# Shaping a minibinder for a bacterial HxlR-type protein

The target was a bacterial HTH hxlR-type domain-containing protein: MASFDLLGRRWTLRIVCELSKEPLGFSELRRRASNMSKSVLSLRLHELVEAKVVHRDEASSAYSLTPLGKSLYLALEPLFTWSNEWAAALGADPDDSHHSEPA

The starting design was a helical minibinder of 89 residues: SSSSSSSRIAKAIFLEANFFFARLLRKNPGDPRIRRIFRRIQSESRRILRLPADEAEEAAHRLMRSIRRIAEAEYPDNEDIADFFEDDD

Modelled complex:
Amino acid sequence: MASFDLLGRRWTLRIVCELSKEPLGFSELRRRASNMSKSVLSLRLHELVEAKVVHRDEASSAYSLTPLGKSLYLALEPLFTWSNEWAAALGADPDDSHHSEPA
Amino acid sequence: SSSSSSSRIAKAIFLEANFFFARLLRKNPGDPRIRRIFRRIQSESRRILRLPADEAEEAAHRLMRSIRRIAEAEYPDNEDIADFFEDDD
């Protein structure tokens, strides 16, 4: 349930993708993520740290993926495929009132 | 099979959109406007993910700007939509 909320927030998975390449400090991460606002990036990083997806190293202030975050990164491809199939099912037939379809 | 492993960012964009609009549909059951958004994302993502990675990312951003315009027109005072598209640069 919490992972669905996380997955539906803008920039969250973009941050995961950027950190999959290497650990990054806040300013460098912001630049790589299309210079999103500082407040949005701060909020997303806080949420990702609270979710155990990202770790902030106190000495260097760099952010990195945890093992859970690396697992999330590797899961993006199959999850994207599934989410697109799911969205297609939800978007099928404008008169999708029930499970039956007329021939 | 996809040739877009380098387009993981575009896939992340589409994944976030699919999950957000699924949540929006739950709050607005049966809304055909959200179903049209899903169909647009699905059809455009197939085309976009065949592009080179930098072009795919740019095209994904253009699609999201188009979807933003549609969503804001259809749901003009919805705070969830405003929050989702905040800082959509």

The binder's first helix lay across target residues L13, L79, F80, W82 and W86, with the charged R10, R14 and E77 nearby. Its second helix reached the target's A87 to P94 stretch, while its third and fourth approached R14 and R10, respectively. No experiment stands behind the structures or binding outcomes described here; all are predictions.

## R8M and S45R

In helix 1 of the binder, R8 lay against target Y73 and hydrogen-bonded to its backbone, while S45 in helix 2 had no steady partner. With both changes, the predicted interaction gained strength over the starting design, and this became the best design so far.

M8 settled among target C17, Y73, L76 and E77, a largely nonpolar pocket that plausibly suited methionine. R45 was long enough to reach across target F80 and hydrogen-bond to N84. Either change could have supplied the gain.

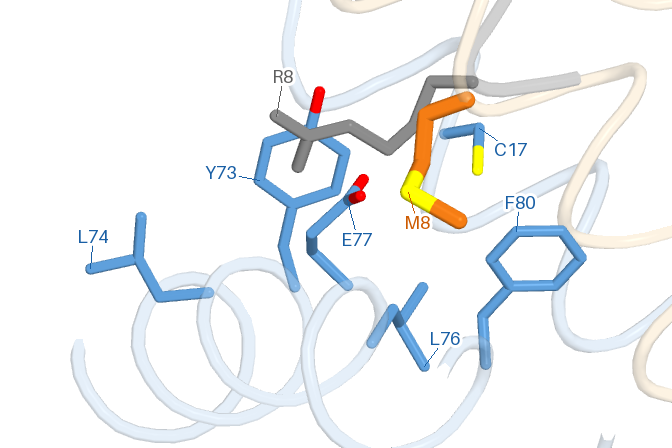
R8M near target C17, Y73, L76 and E77, with the old side chain gray, the new one orange and target residues blue. Throughout, dashed lines are the polar contacts of just the one model drawn; the text goes by what most predictions agree on, which may be fewer bonds.

## Q42K and F84Q

Binder Q42 in helix 2 only grazed the target, whereas F84 in helix 4 rested against target R10. The variant was predicted to bind less strongly than the best design so far.

K42 reached target A88, but Q84 merely brushed G8 and R10. An aromatic ring makes a good partner for arginine, so its removal may have contributed.

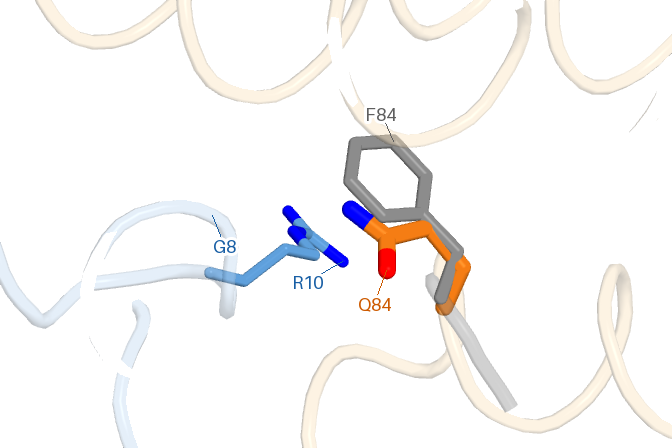
F84Q beside target G8 and R10.

## F19L and L25M

In helix 1, F19 touched target L7, S83 and W86, and L25 skimmed L90. These changes rendered the binder less potent at binding the target in the prediction.

L19 retained only W86, while M25 stayed as peripheral as its predecessor. Leucine was probably too small to fill the space the ring had occupied.

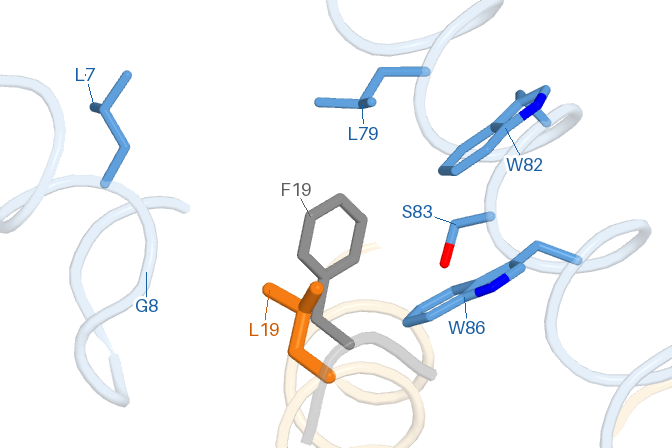
F19L among target L7, W82, S83 and W86.

## F38E and F84I

Binder F38 in helix 2 covered target A87 and A92, and F84 lay against R10. The modelled interaction lost much of its strength against the best design so far.

Both replacements made only glancing contact. The alanines offered glutamate no charge partner, and isoleucine lacked a flat face for arginine; either mismatch could have mattered.

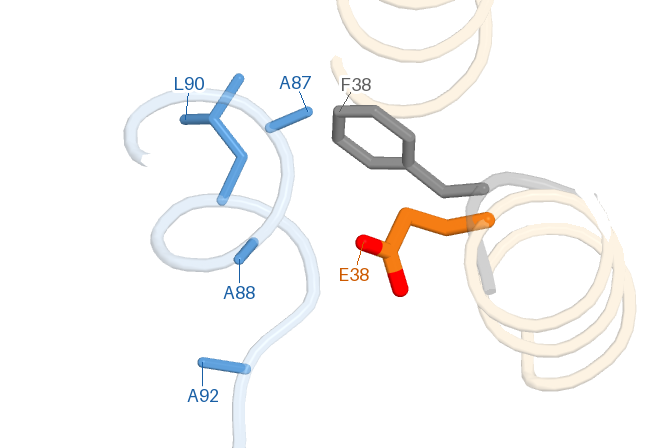
F38E near target A87, A88, L90 and A92.

## N18Q and F38L

N18 in helix 1 hydrogen-bonded to target S83 and N84, near F38 on its alanine patch. The variant was predicted to bind far less strongly than the best design so far.

Q18 kept the bond to S83 but not to N84, and L38 left the alanines for target L90. Both changes preserved chemical character, suggesting that length and shape mattered here too.

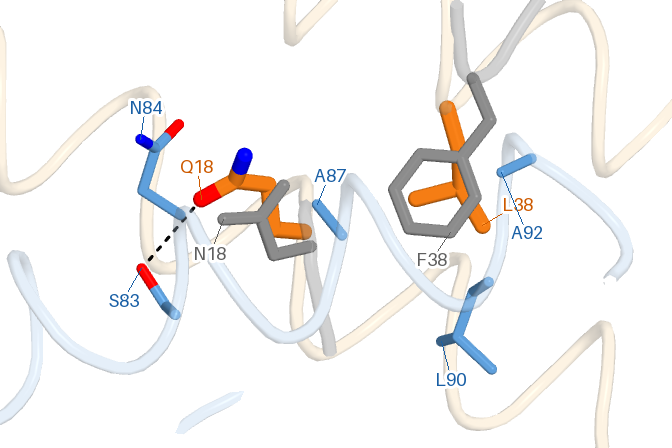
N18Q and F38L near target S83, N84, A87, L90 and A92.

## L15K and F84K

L15 in helix 1 nestled among target L13, L79 and F80, while F84 faced R10. The lysines rendered the binder far less potent in predicted binding.

The variant could not be placed reliably on the target, so its contacts were unknown. In the earlier arrangement, K15 would have buried a charge among hydrophobic residues and K84 would have faced another positive charge.

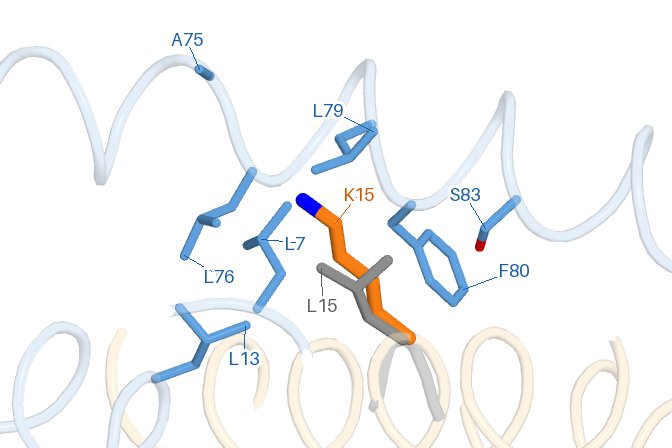
L15K near target L13, L79 and F80, with the variant laid onto the earlier design's pose.

## K11L and R23H

In helix 1, K11 lay along target F80 and formed a salt bridge with E77; R23 had no consistent contact. The computed interaction was far weaker than that of the best design so far.

L11 still touched F80 but lost E77, and H23 found no partner. Lysine had probably served twice over, its hydrocarbon stem meeting the ring and its charged tip the glutamate.

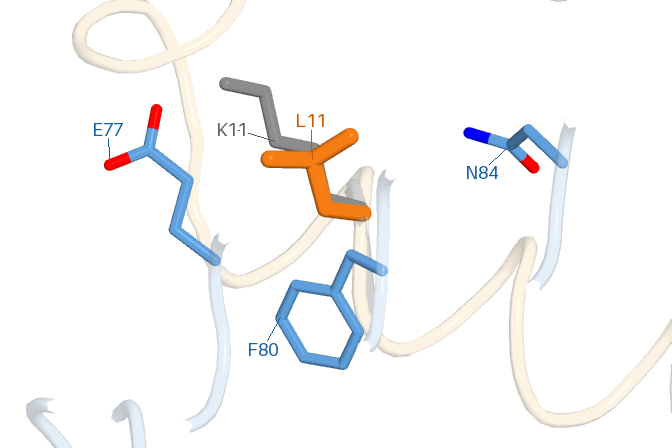
K11L beside target E77 and F80.

## R45Q and D87G

Binder R45 engaged target F80 and N84. D87 in helix 4 touched target W11 and V40 and formed a salt bridge with R44. The variant was predicted to bind about as strongly as the best design so far, and was not carried forward.

Q45 preserved the F80 contact and the hydrogen bond to N84. G87 gave up the salt bridge but made a backbone hydrogen bond to target S37. Either both changes were tolerated or their effects cancelled.

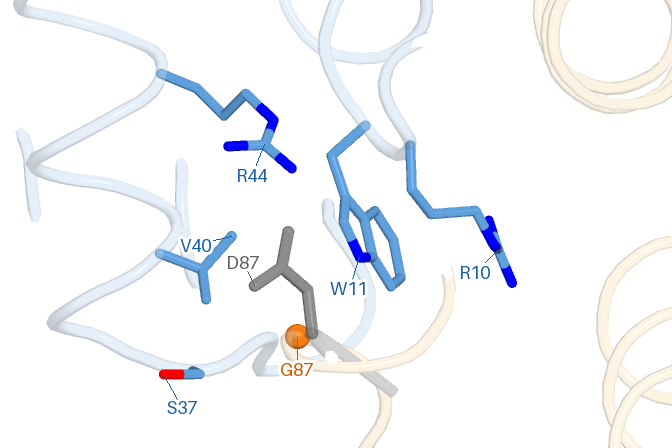
D87G near target W11, S37, V40 and R44.

## N18L and A22I

Binder N18 bonded to target S83 and N84, and A22, one helical turn along, touched W86. The changes rendered the binder far less potent at binding, according to the prediction.

L18 remained against S83 but could form no side-chain hydrogen bonds, and I22 reached both W86 and L90. The added hydrophobic contact apparently did not repay the lost bonds, and isoleucine may itself have crowded the site.

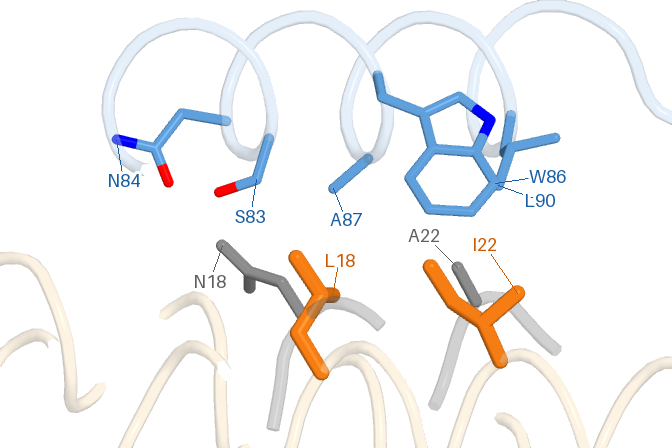
N18L and A22I near target S83, N84, W86 and L90.

## E16F and E57Y

E16 in helix 1 formed a salt bridge with target R10 and a hydrogen bond to the W11 backbone. E57 in helix 3 paired with target R14, close to the like-charged E18. The predicted interaction lost a great deal of strength against the best design so far.

F16 spread over target L7 through R10 and L13, and Y57 bonded to the R32 backbone, but both salt bridges disappeared. Aromatic bulk seemed a poor substitute for negative charge beside these arginines.

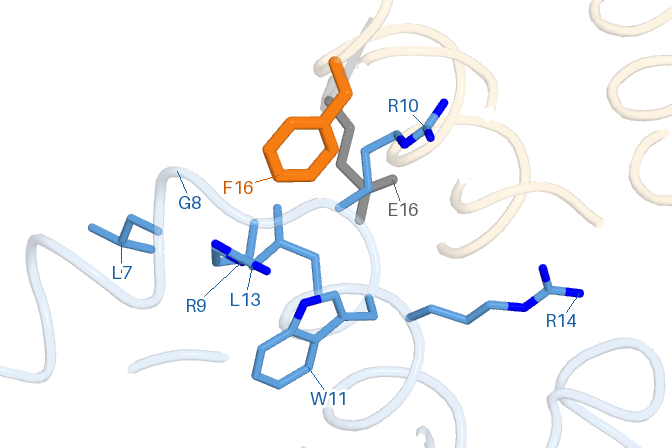
E16F among target L7, R9, R10, W11 and L13.

## R39H and E57D

R39 in helix 2 hydrogen-bonded to the backbone of target G91 and touched A92, while E57 paired with R14. The variant was expected to bind less strongly than the best design so far.

H39 only brushed G91, and D57 lost steady contact despite keeping its charge. Both side chains were probably too short to reach their partners.

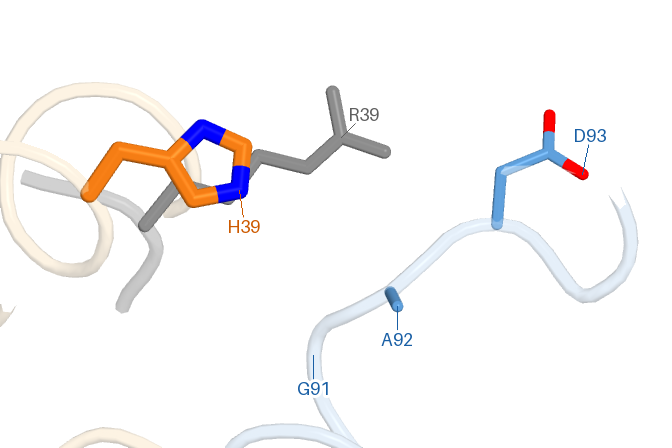
R39H beside target G91, A92 and D93.

## K11E and R39K

Binder K11 paired with target E77, and R39 bonded to the G91 backbone. These changes rendered the binder less potent in modelled binding.

E11 kept F80 but, now matching E77 in charge, lost the salt bridge. K39 made only fleeting contact with G91 and D93, suggesting that positive charge alone could not replace arginine's reach and hydrogen-bonding geometry.

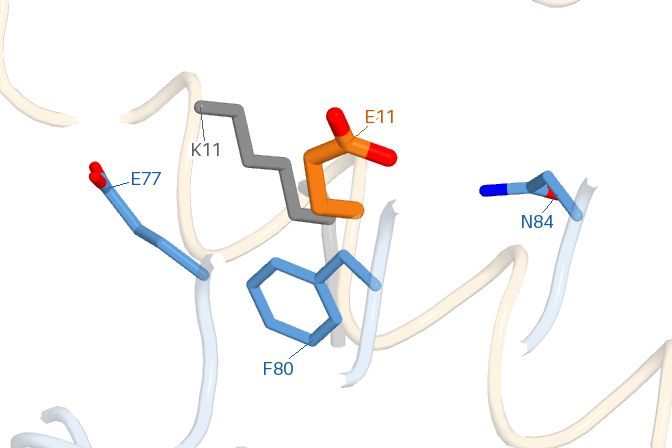
K11E beside target E77 and F80.

## F38Q and R65Y

F38 covered target A87 and A92, whereas R65 in helix 3 had no steady partner. The predicted interaction lost strength against the best design so far.

Q38 just grazed A87 and G91, and Y65 stayed uninvolved. As with glutamate and leucine at position 38, the likely cost was the missing ring over the alanines.

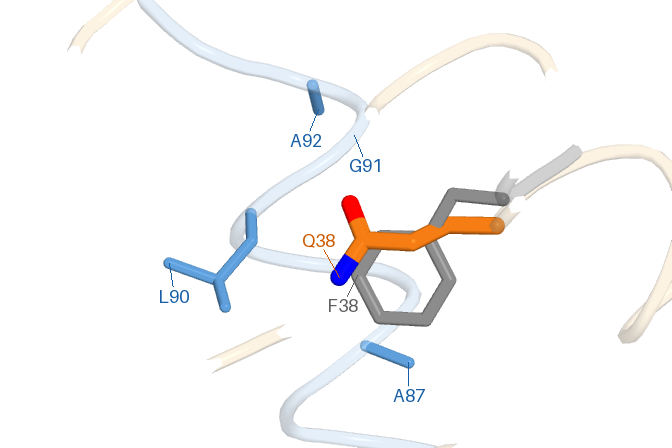
F38Q near target A87, G91 and A92.

## L15K and R39Q

Binder L15 sat among target L13, L79 and F80, and R39 held the G91 backbone. The variant was predicted to bind far less strongly than the best design so far.

Again no trustworthy bound arrangement emerged. L15K was common to both such designs, which pointed to a charge in the hydrophobic pocket as the cause, although it was never tried alone.

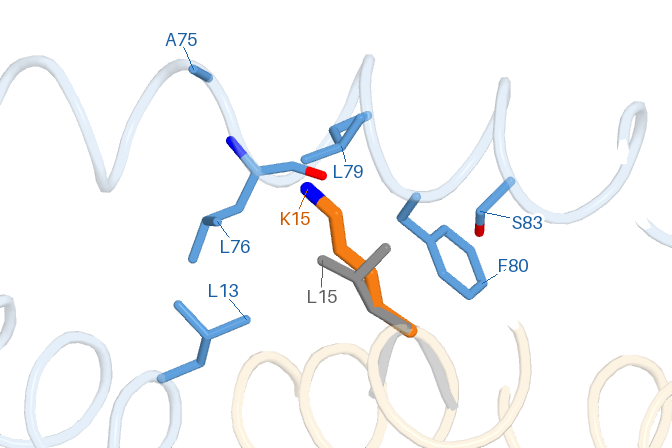
L15K near target L13, L76, L79 and F80, with the variant laid onto the earlier design's pose.

## S5V and D87G

S5, in the binder's opening loop, touched target K21; D87 met W11, V40 and R44. The changes rendered the binder more potent in predicted binding, giving a new best design so far.

V5 added contact with target C17, while G87 only skimmed W11, S37 and V40. D87G had brought no net gain alongside R45Q, so valine's extra nonpolar surface may have helped, unless R45Q had masked a benefit from glycine.

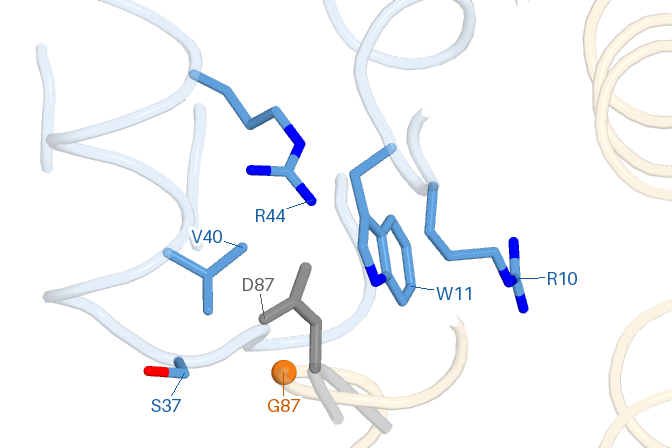
D87G near target W11, S37, V40 and R44.

## A22D and L25I

Binder A22 rested on target W86, and L25 lay at the edge of L90. The computed interaction lost strength against the best design so far.

D22 touched both W86 and L90, while I25 remained marginal. Pressing a carboxylate against nonpolar side chains probably cost it water without providing a partner.

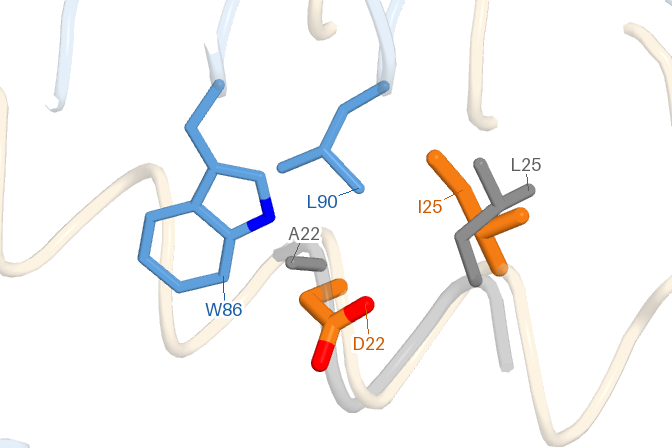
A22D and L25I beside target W86 and L90.

## R45F and G87E

Binder R45 engaged target F80 and N84, while G87 lightly touched W11, S37 and V40. The variant was predicted to bind far less strongly than the best design so far.

F45 kept F80 but lost the N84 hydrogen bond that both arginine and glutamine had made. E87 lay against V40 without restoring the salt bridge to R44, and binder D88 lost its bond to target W11. Unsatisfied polar groups at either site could have been responsible.

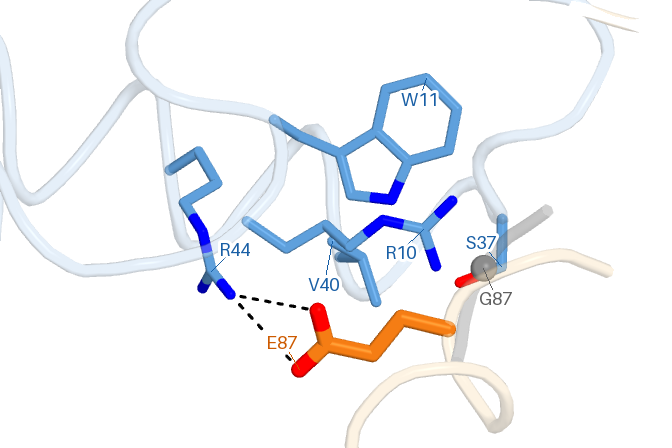
G87E near target W11, V40 and R44.

## A22G and H61D

Binder A22 touched target W86. H61 in helix 3 lay against target W11 and hydrogen-bonded to R14 and S34. The changes rendered the binder more potent in predicted binding, and both were kept.

D61 retained the bond to S34 and formed a salt bridge with R14, plausibly a better match for that arginine. G22 only brushed W86 and L90, perhaps letting the helix settle, and binder E16 gained a bond to the R14 backbone. The two contributions could not be separated.

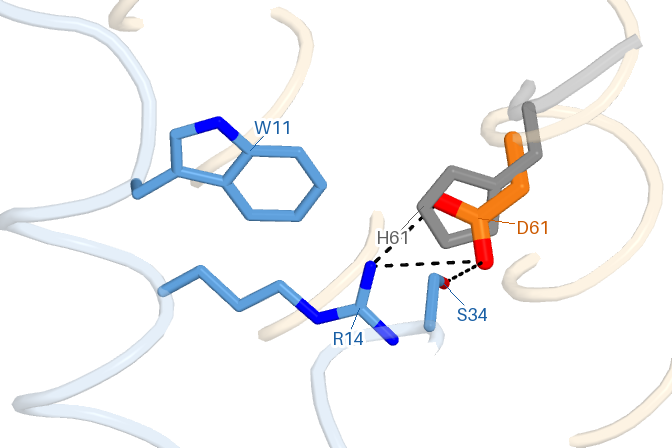
H61D beside target W11, R14 and S34.

## What the target asks of a binder

The best design overall carried S5V, R8M, A22G, S45R, H61D and D87G. It was predicted, with a confidently modelled interface, to bind far more strongly than the start: SSSSVSSMIAKAIFLEANFFFGRLLRKNPGDPRIRRIFRRIQSERRRILRLPADEAEEAADRLMRSIRRIAEAEYPDNEDIADFFEGDD

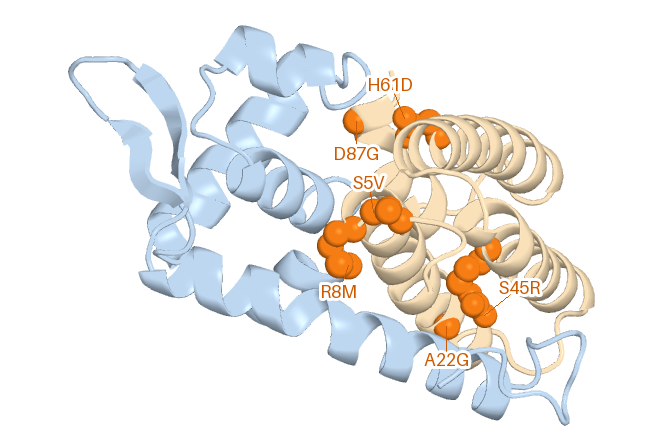
The final complex, with the target pale blue, the binder pale orange and side chains that differ from the start as orange spheres.

Because the changes came in pairs, preferences at single positions remained inferences. The predictions favored a nonpolar core along binder helix 1: methionine at 8 for the target's C17, Y73 and L76 pocket, leucine at 15 for L13, L79 and F80, and phenylalanine at 19 beside W86. They also favored phenylalanine at 38 over target A87 and A92 and at 84 against R10, with very little side chain at 22.

Around that core, they favored closely fitted polar groups: lysine at 11 for target E77, asparagine at 18 for S83 and N84, arginine at 39 for the G91 backbone, and arginine or perhaps glutamine at 45 for N84. The target's R10 and R14 region was best met by glutamates at 16 and 57 and aspartate at 61, while glycine sufficed at 87. The predictions argued against charge at 15, 22 or 38, against shortening side chains that only just reached their partners, and against trading these hydrogen bonds and salt bridges for hydrophobic bulk.